How does a small helical binder grip a surface where greasy side chains lie among polar and charged ones? Burying the first kind is favorable, but burying the others without a partner costs energy. This is the problem posed by the flagellar export chaperone FliS from Micrococcales. Every structure and binding effect described here is predicted, not measured.

Target sequence: MSASPARLLVMLYDRLLLDLARAQTAQQSESWEVARENLLHAQDIIGELAGSLNVDAWDGAQNLLGIYNYTGTALMNANIYRNVELTRECITILEPLRQSWHDAAAQPLASAPIGHLGTLA

Starting binder: SEEEEIAKELGKELAEILKDRFDDLMEVHDTAESPEERKERLEEVVEDFQEKMADFLEKVKEINEELQ

Folding the sequences together gives this model.
Amino acid sequence: MSASPARLLVMLYDRLLLDLARAQTAQQSESWEVARENLLHAQDIIGELAGSLNVDAWDGAQNLLGIYNYTGTALMNANIYRNVELTRECITILEPLRQSWHDAAAQPLASAPIGHLGTLA
Amino acid sequence: SEEEEIAKELGKELAEILKDRFDDLMEVHDTAESPEERKERLEEVVEDFQEKMADFLEKVKEINEELQ
């Protein structure tokens, strides 16, 4: 059985923010291998989110893609330069999106527009 | 149908919120001159986004309740 588009979006964001929280904690404790592992996985999720966008079907897809490209680059730099502030910045940017998708998915009619606006094509 | 038209209008509103956020993010990236300024301005961008999203989702909730 497959998840609905809105549910899949929420699941990907939940895992993304879990990875980032774990990476931040690892960076703060100088556990650099753990930090690298979680940052790389977070970058994979951002890539999946970006790759699933249908830029021709939804007016907002290009701006969402911009946010994904920005945060993906920031996480790569956070990993390379061991820069916890870039990880924190990405959490600041992405957590409100995660919460918004959660709130939208809890409303049956609203979850369909969010899920079909090109984010999970 | 009326639901399809409503979804299109909600999608446009969401797209504008995301556009405003992305534009503001790029402005902070391009113009912030210190880590402290960058953090403060980013927090303002996020607060504005959260306010707009809360208003948007309240509108969606009201529409959903009217359709039930």

The 68-residue binder has two helices. The first runs from the target's Trp58 to its Tyr70, and the second returns past the target's Glu89, Pro96 and Leu109. Each variant is built on the baseline, the best design so far, and compared with it. Residues belong to the binder unless assigned to the target.

## Variant 1: G11V/L42A/V46A

Against the target, this variant is predicted to perform far worse than the baseline. Gly11 in helix 1 only grazes the target's Trp58 and Leu117, while Leu42 and Val46 in helix 2 cover its Thr92 and neighbors. The alanines probably sacrifice packing, but no reliable pose emerges, and the mutations cannot be judged separately.

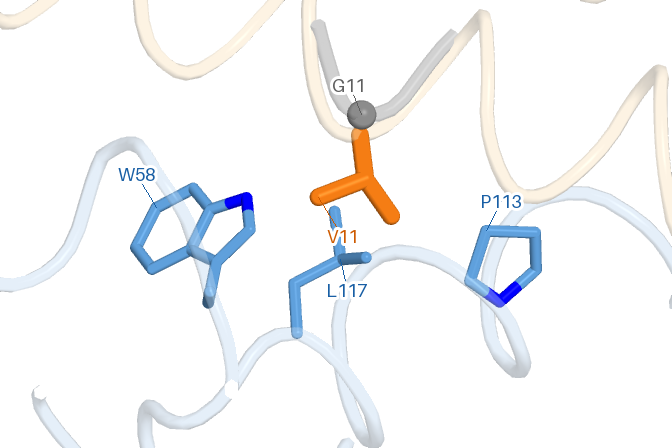
G11V laid onto the baseline pose near Trp58, Pro113 and Leu117, with the old side chain gray, the new one orange and target residues blue. Dashes in these pictures mark polar contacts in a single prediction; only those that persist from model to model count as bonds in the text.

## Variant 2: N64L

The thing to know about N64L is that it greatly weakens the predicted interaction. Asn64, late in helix 2, rests against the target's Leu109. Leucine looks like a natural partner, yet the binder's placement becomes uncertain. The contacts do not explain why.

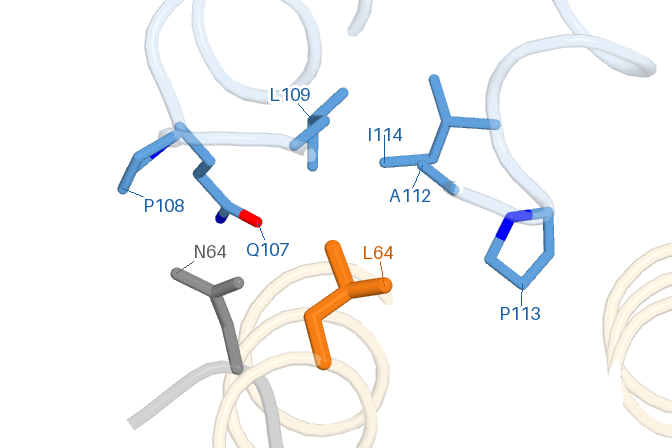
N64L near the target's Gln107, Leu109 and Pro113.

## Variant 3: M26T/V46P/M53N

This variant's modelled binding falls far below the baseline's. Met26, Val46 and Met53 ordinarily meet the target's Tyr70, Thr92/Pro96 and Ser100, respectively. Both methionines become shorter and polar, and proline may disrupt helix 2. Any of these could explain why no dependable complex appears.

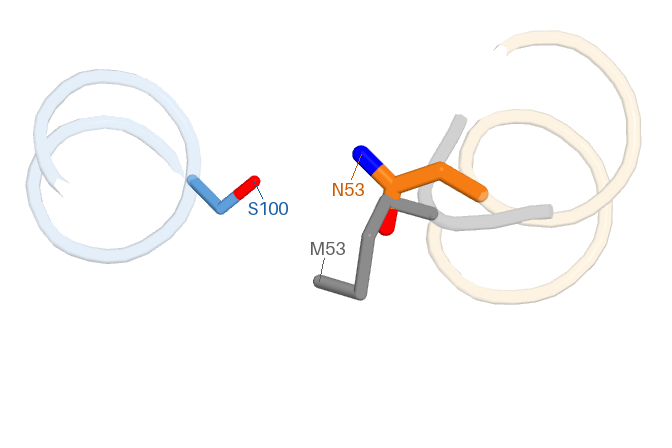
M53N laid onto the baseline pose beside the target's Ser100.

## Variant 4: F49I

Should the binder carry F49I, its predicted affinity drops sharply. Phe49, midway along helix 2, lies against the target's Pro96 and Leu97. The variant cannot be placed reliably, suggesting that isoleucine, though hydrophobic, cannot replace the ring's reach and flat face.

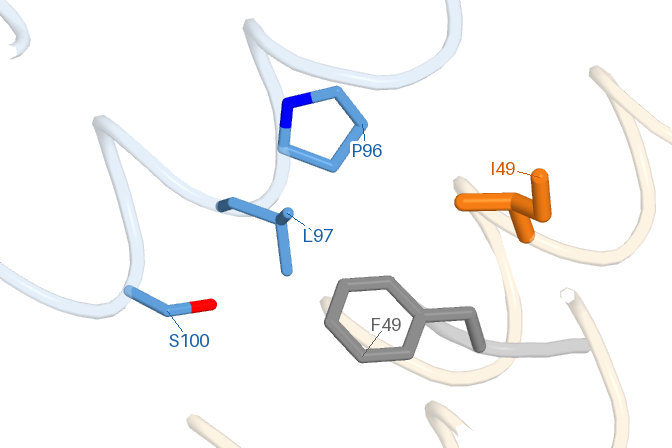
F49I beside the target's Pro96, Leu97 and Ser100.

## Variant 5: L14M

L14M is predicted to perform on par with the baseline. Methionine keeps this helix 1 position against the target's Trp58 and also reaches its Pro113, while Gly11 gains a backbone hydrogen bond to that tryptophan. The added contacts bring no clear benefit, so Leu14 stays.

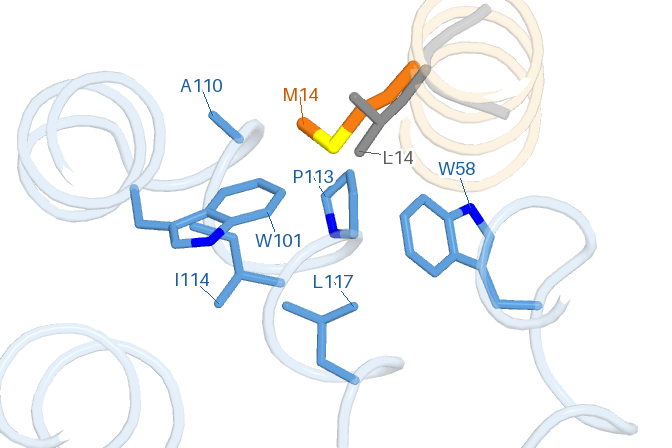
L14M among the target's Trp58, Trp101 and Pro113.

## Variant 6: K19L

K19L greatly weakens the computed interaction. Lys19 in helix 1 leans on the target's Asn63, and leucine leaves the pose unresolved. A flexible chain with a charged tip may suit this polar edge better than a branched hydrocarbon.

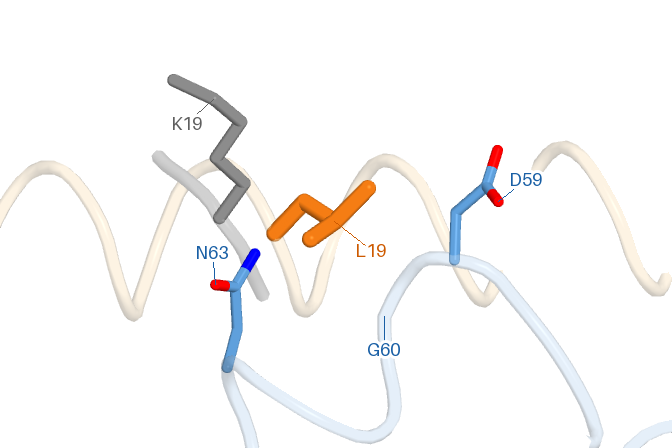
K19L near the target's Asp59, Gly60 and Asn63.

## Variant 7: F56I

The F56I variant's predicted binding underperforms the baseline. Phe56 in helix 2 has no lasting target contact, yet isoleucine leaves no trustworthy pose. The larger ring may support the binder's own packing.

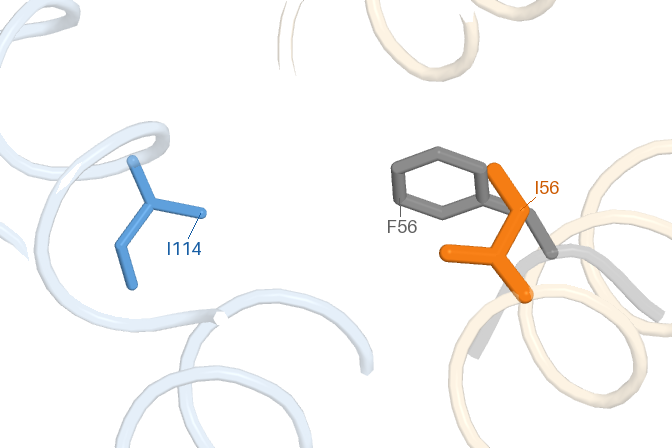
F56I near the target's Ile114.

## Variant 8: F56W

With F56W, predicted affinity rises. Unlike phenylalanine, tryptophan brushes the target's Ala104, Ala110 and Pro113. Val60 shifts from the target's Ala110 to its Gln107, and Gly11 gains a backbone hydrogen bond to its Trp58. Together with F56I, this suggests that aromatic bulk helps here. F56W enters the baseline.

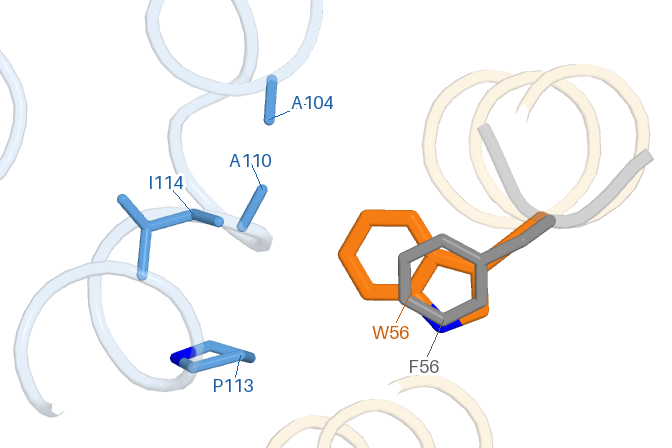
F56W near the target's Ala104, Ala110, Pro113 and Ile114.

## Variant 9: L25I

Against the target, L25I is expected to perform worse than the baseline. Both side chains reach from helix 1 to the target's Tyr70 and Ile93. Elsewhere, Leu18 gains the target's Trp101, while Leu10 loses its Leu109 and Gln50 its Pro96. Branching nearer the backbone may shift how this baseline sits.

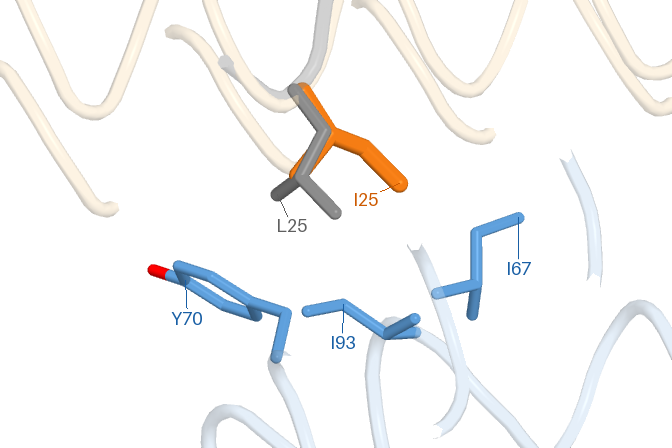
L25I among the target's Ile67, Tyr70 and Ile93.

## Variant 10: L57F

The thing to know about L57F is that it markedly weakens the modelled interaction. Phenylalanine keeps leucine's contacts from helix 2 to the target's Asp103 and Ala104. It also reaches the target's Ser100, which Met53 loses. That exchange alone does not explain so large a drop.

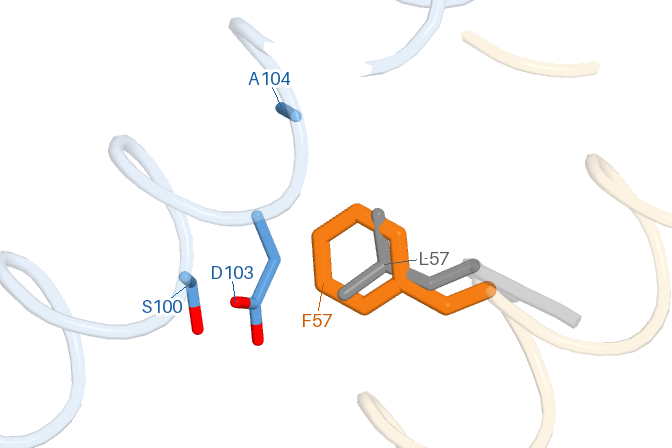
L57F beside the target's Ser100, Asp103 and Ala104.

## Variant 11: L14V/L18Q/R38V

This variant's predicted binding trails the baseline's badly. Leu14 and Leu18 normally cover the target's Trp58, while Arg38 in helix 2 hydrogen-bonds to its Tyr70 and forms a salt bridge with its Glu89. No convincing pose remains. Reduced hydrophobic cover and the missing charge are both plausible causes.

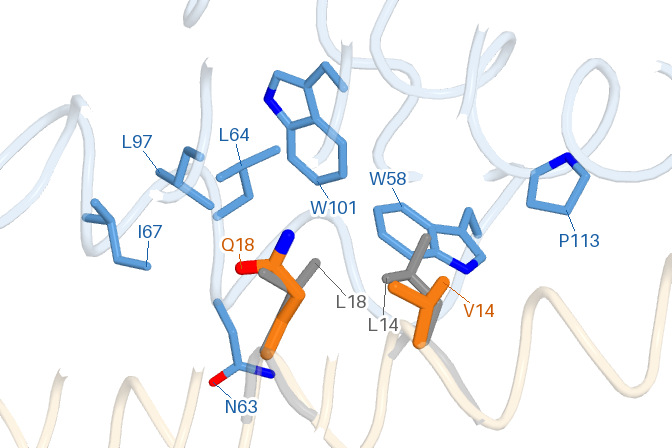
L14V/L18Q laid onto the baseline pose near the target's Trp58, Leu64 and Trp101.

## Variant 12: L14I/L18F/M53Y

Should the binder carry these mutations, its expected affinity falls steeply. Ile14 and Phe18 keep the target's Trp58, and Phe18 adds its Leu64, Leu97 and Trp101. Tyr53 retains the target's Ser100 and hydrogen-bonds to that residue's backbone, while Leu57 loses the target's Ala104. The larger rings may crowd the interface: more contacts need not mean a better fit.

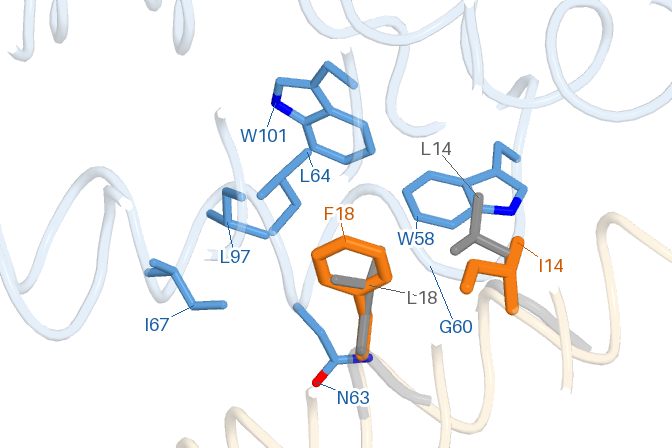
L14I/L18F near the target's Trp58, Leu64, Leu97 and Trp101.

## Variant 13: L25I/M53I/L57Y

This variant is predicted to perform much worse than the baseline. It alters Leu25, against the target's Tyr70 and Ile93, along with Met53 and Leu57, against its Ser100 to Ala104 stretch. No pose is secure enough to interpret. L25I is already unfavorable alone on this baseline, but the other contributions are unknown.

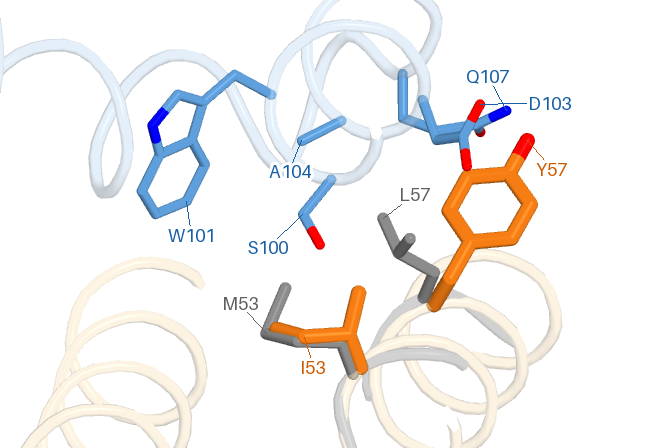
M53I/L57Y laid onto the baseline pose near the target's Ser100, Asp103 and Ala104.

## Variant 14: R21Y/P35L/L57F

This combination greatly strengthens the predicted interaction. Tyr21 in helix 1 keeps arginine's hydrogen bond to the backbone of the target's Ile93, and packs against the target's Ile67 and Leu97 instead of Ile93. A ring plausibly suits this greasy patch better than a charge. Leu35, early in helix 2, touches the target's Glu85, whereas proline had no steady partner.

Phe57 again takes the target's Ser100 from Met53. Leu25 moves from the target's Tyr70 to its Ile67, and Val60 regains its Ala110. Since L57F alone is harmful, the gain presumably depends on one or both of the other mutations. All three enter the baseline.

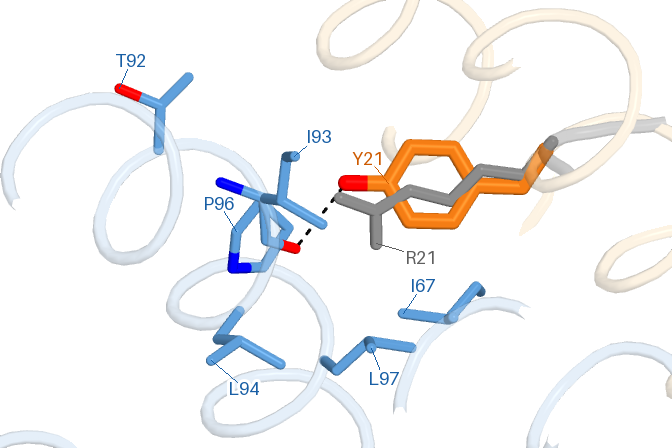
R21Y among the target's Ile67, Ile93 and Leu97.

## Variant 15: A15G/F22L/L25I

This variant's computed binding parallels the baseline's. In helix 1, Gly15 gives up alanine's packing against the target's Trp58 and Asp59 but makes a backbone hydrogen bond to its Asn63. Leu22 keeps phenylalanine's partners, and Ile25 trades the target's Ile67 for its Tyr70. The earlier cost of L25I thus seems to depend on context. The baseline stands.

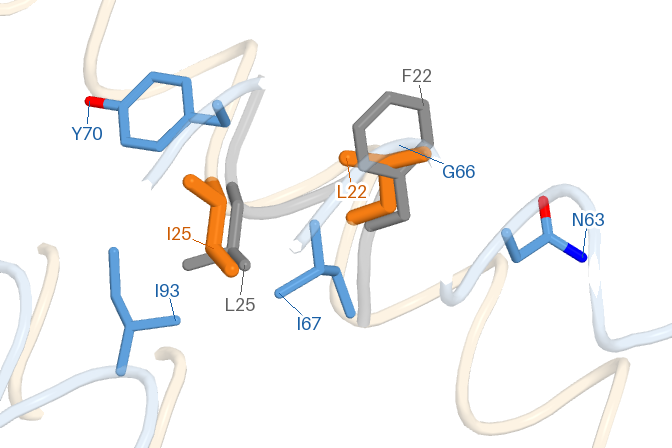
F22L/L25I near the target's Asn63, Ile67, Tyr70 and Ile93.

## Variant 16: L42M

With L42M, predicted affinity holds steady. Methionine keeps leucine's contact from helix 2 to the target's Glu89 and adds its Ile93, while Leu25 loses its Ile67. The changes may offset each other, and Leu42 stays.

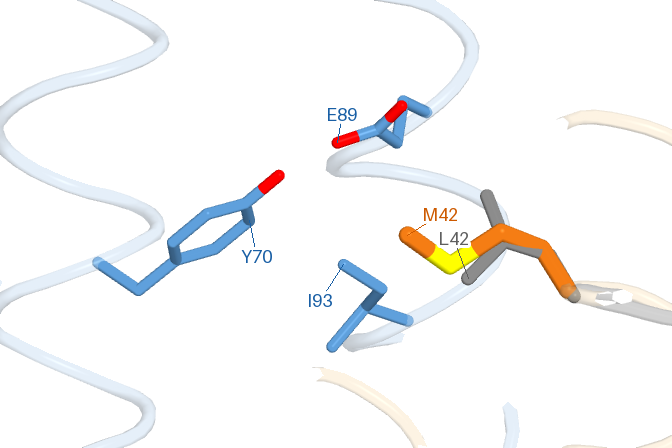
L42M near the target's Tyr70, Glu89 and Ile93.

## Variant 17: F22L

Against the target, F22L is expected to match the baseline. Leucine covers the target's Asn63, Gly66 and Ile67 just as phenylalanine does. Ala15 gains a backbone hydrogen bond to the target's Asn63 and Leu18 reaches its Leu64, while Leu25 loses its Ile67. A ring appears optional here, but with no gain, Phe22 stays.

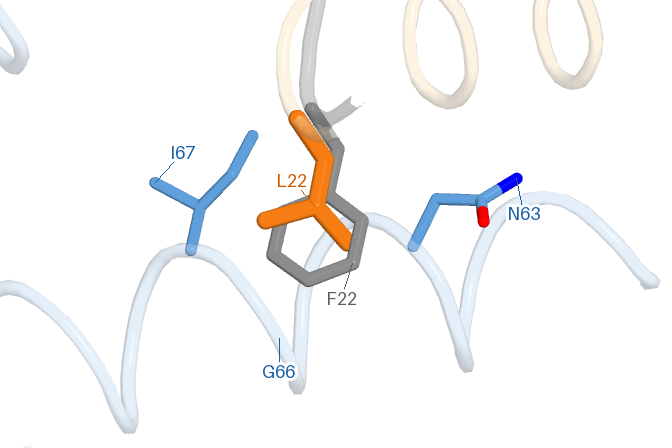
F22L beside the target's Asn63, Gly66 and Ile67.

## What the target favors

The best design is variant 14, carrying R21Y/P35L/F56W/L57F. It is predicted to bind far better than the starting binder, with a confidently modelled interface.

Final binder: SEEEEIAKELGKELAEILKDYFDDLMEVHDTAESLEERKERLEEVVEDFQEKMADWFEKVKEINEELQ

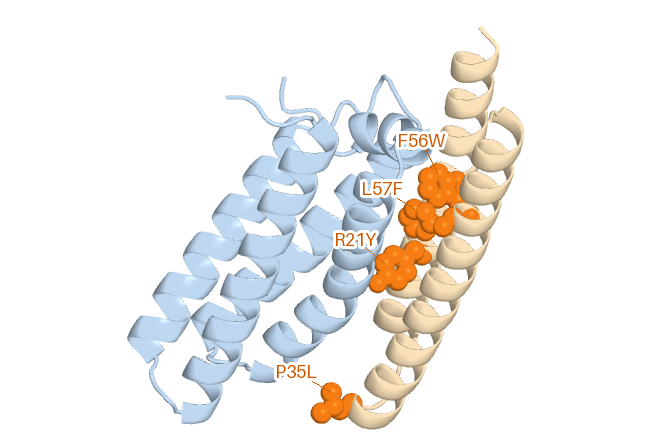
The final complex, with the target pale blue, the binder pale orange and side chains that differ from the start as orange spheres.

Along helix 1, the predictions favor leucine or methionine at 14 and leucine at 18 against the target's Trp58, lysine at 19 by its Asn63, and phenylalanine or leucine at 22 over its Gly66 and Ile67. In the best design, Tyr21 combines hydrophobic packing with a hydrogen bond to the target's backbone.

Along helix 2, they favor Phe49 over the target's Pro96 and Leu97, Trp56 near its Ala110, and Asn64 by its Leu109. Position 42 accepts leucine or methionine. Arg38 supplies polar links to the target's Tyr70 and Glu89, though it is never tested alone. Phe57 is supported only in company with Tyr21 and Leu35.

The predictions argue against isoleucine at 49 or 56, leucine at 19 or 64, and L57F without its partners. They favor hydrophobic side chains shaped to their own patches, with polar residues kept at the edges.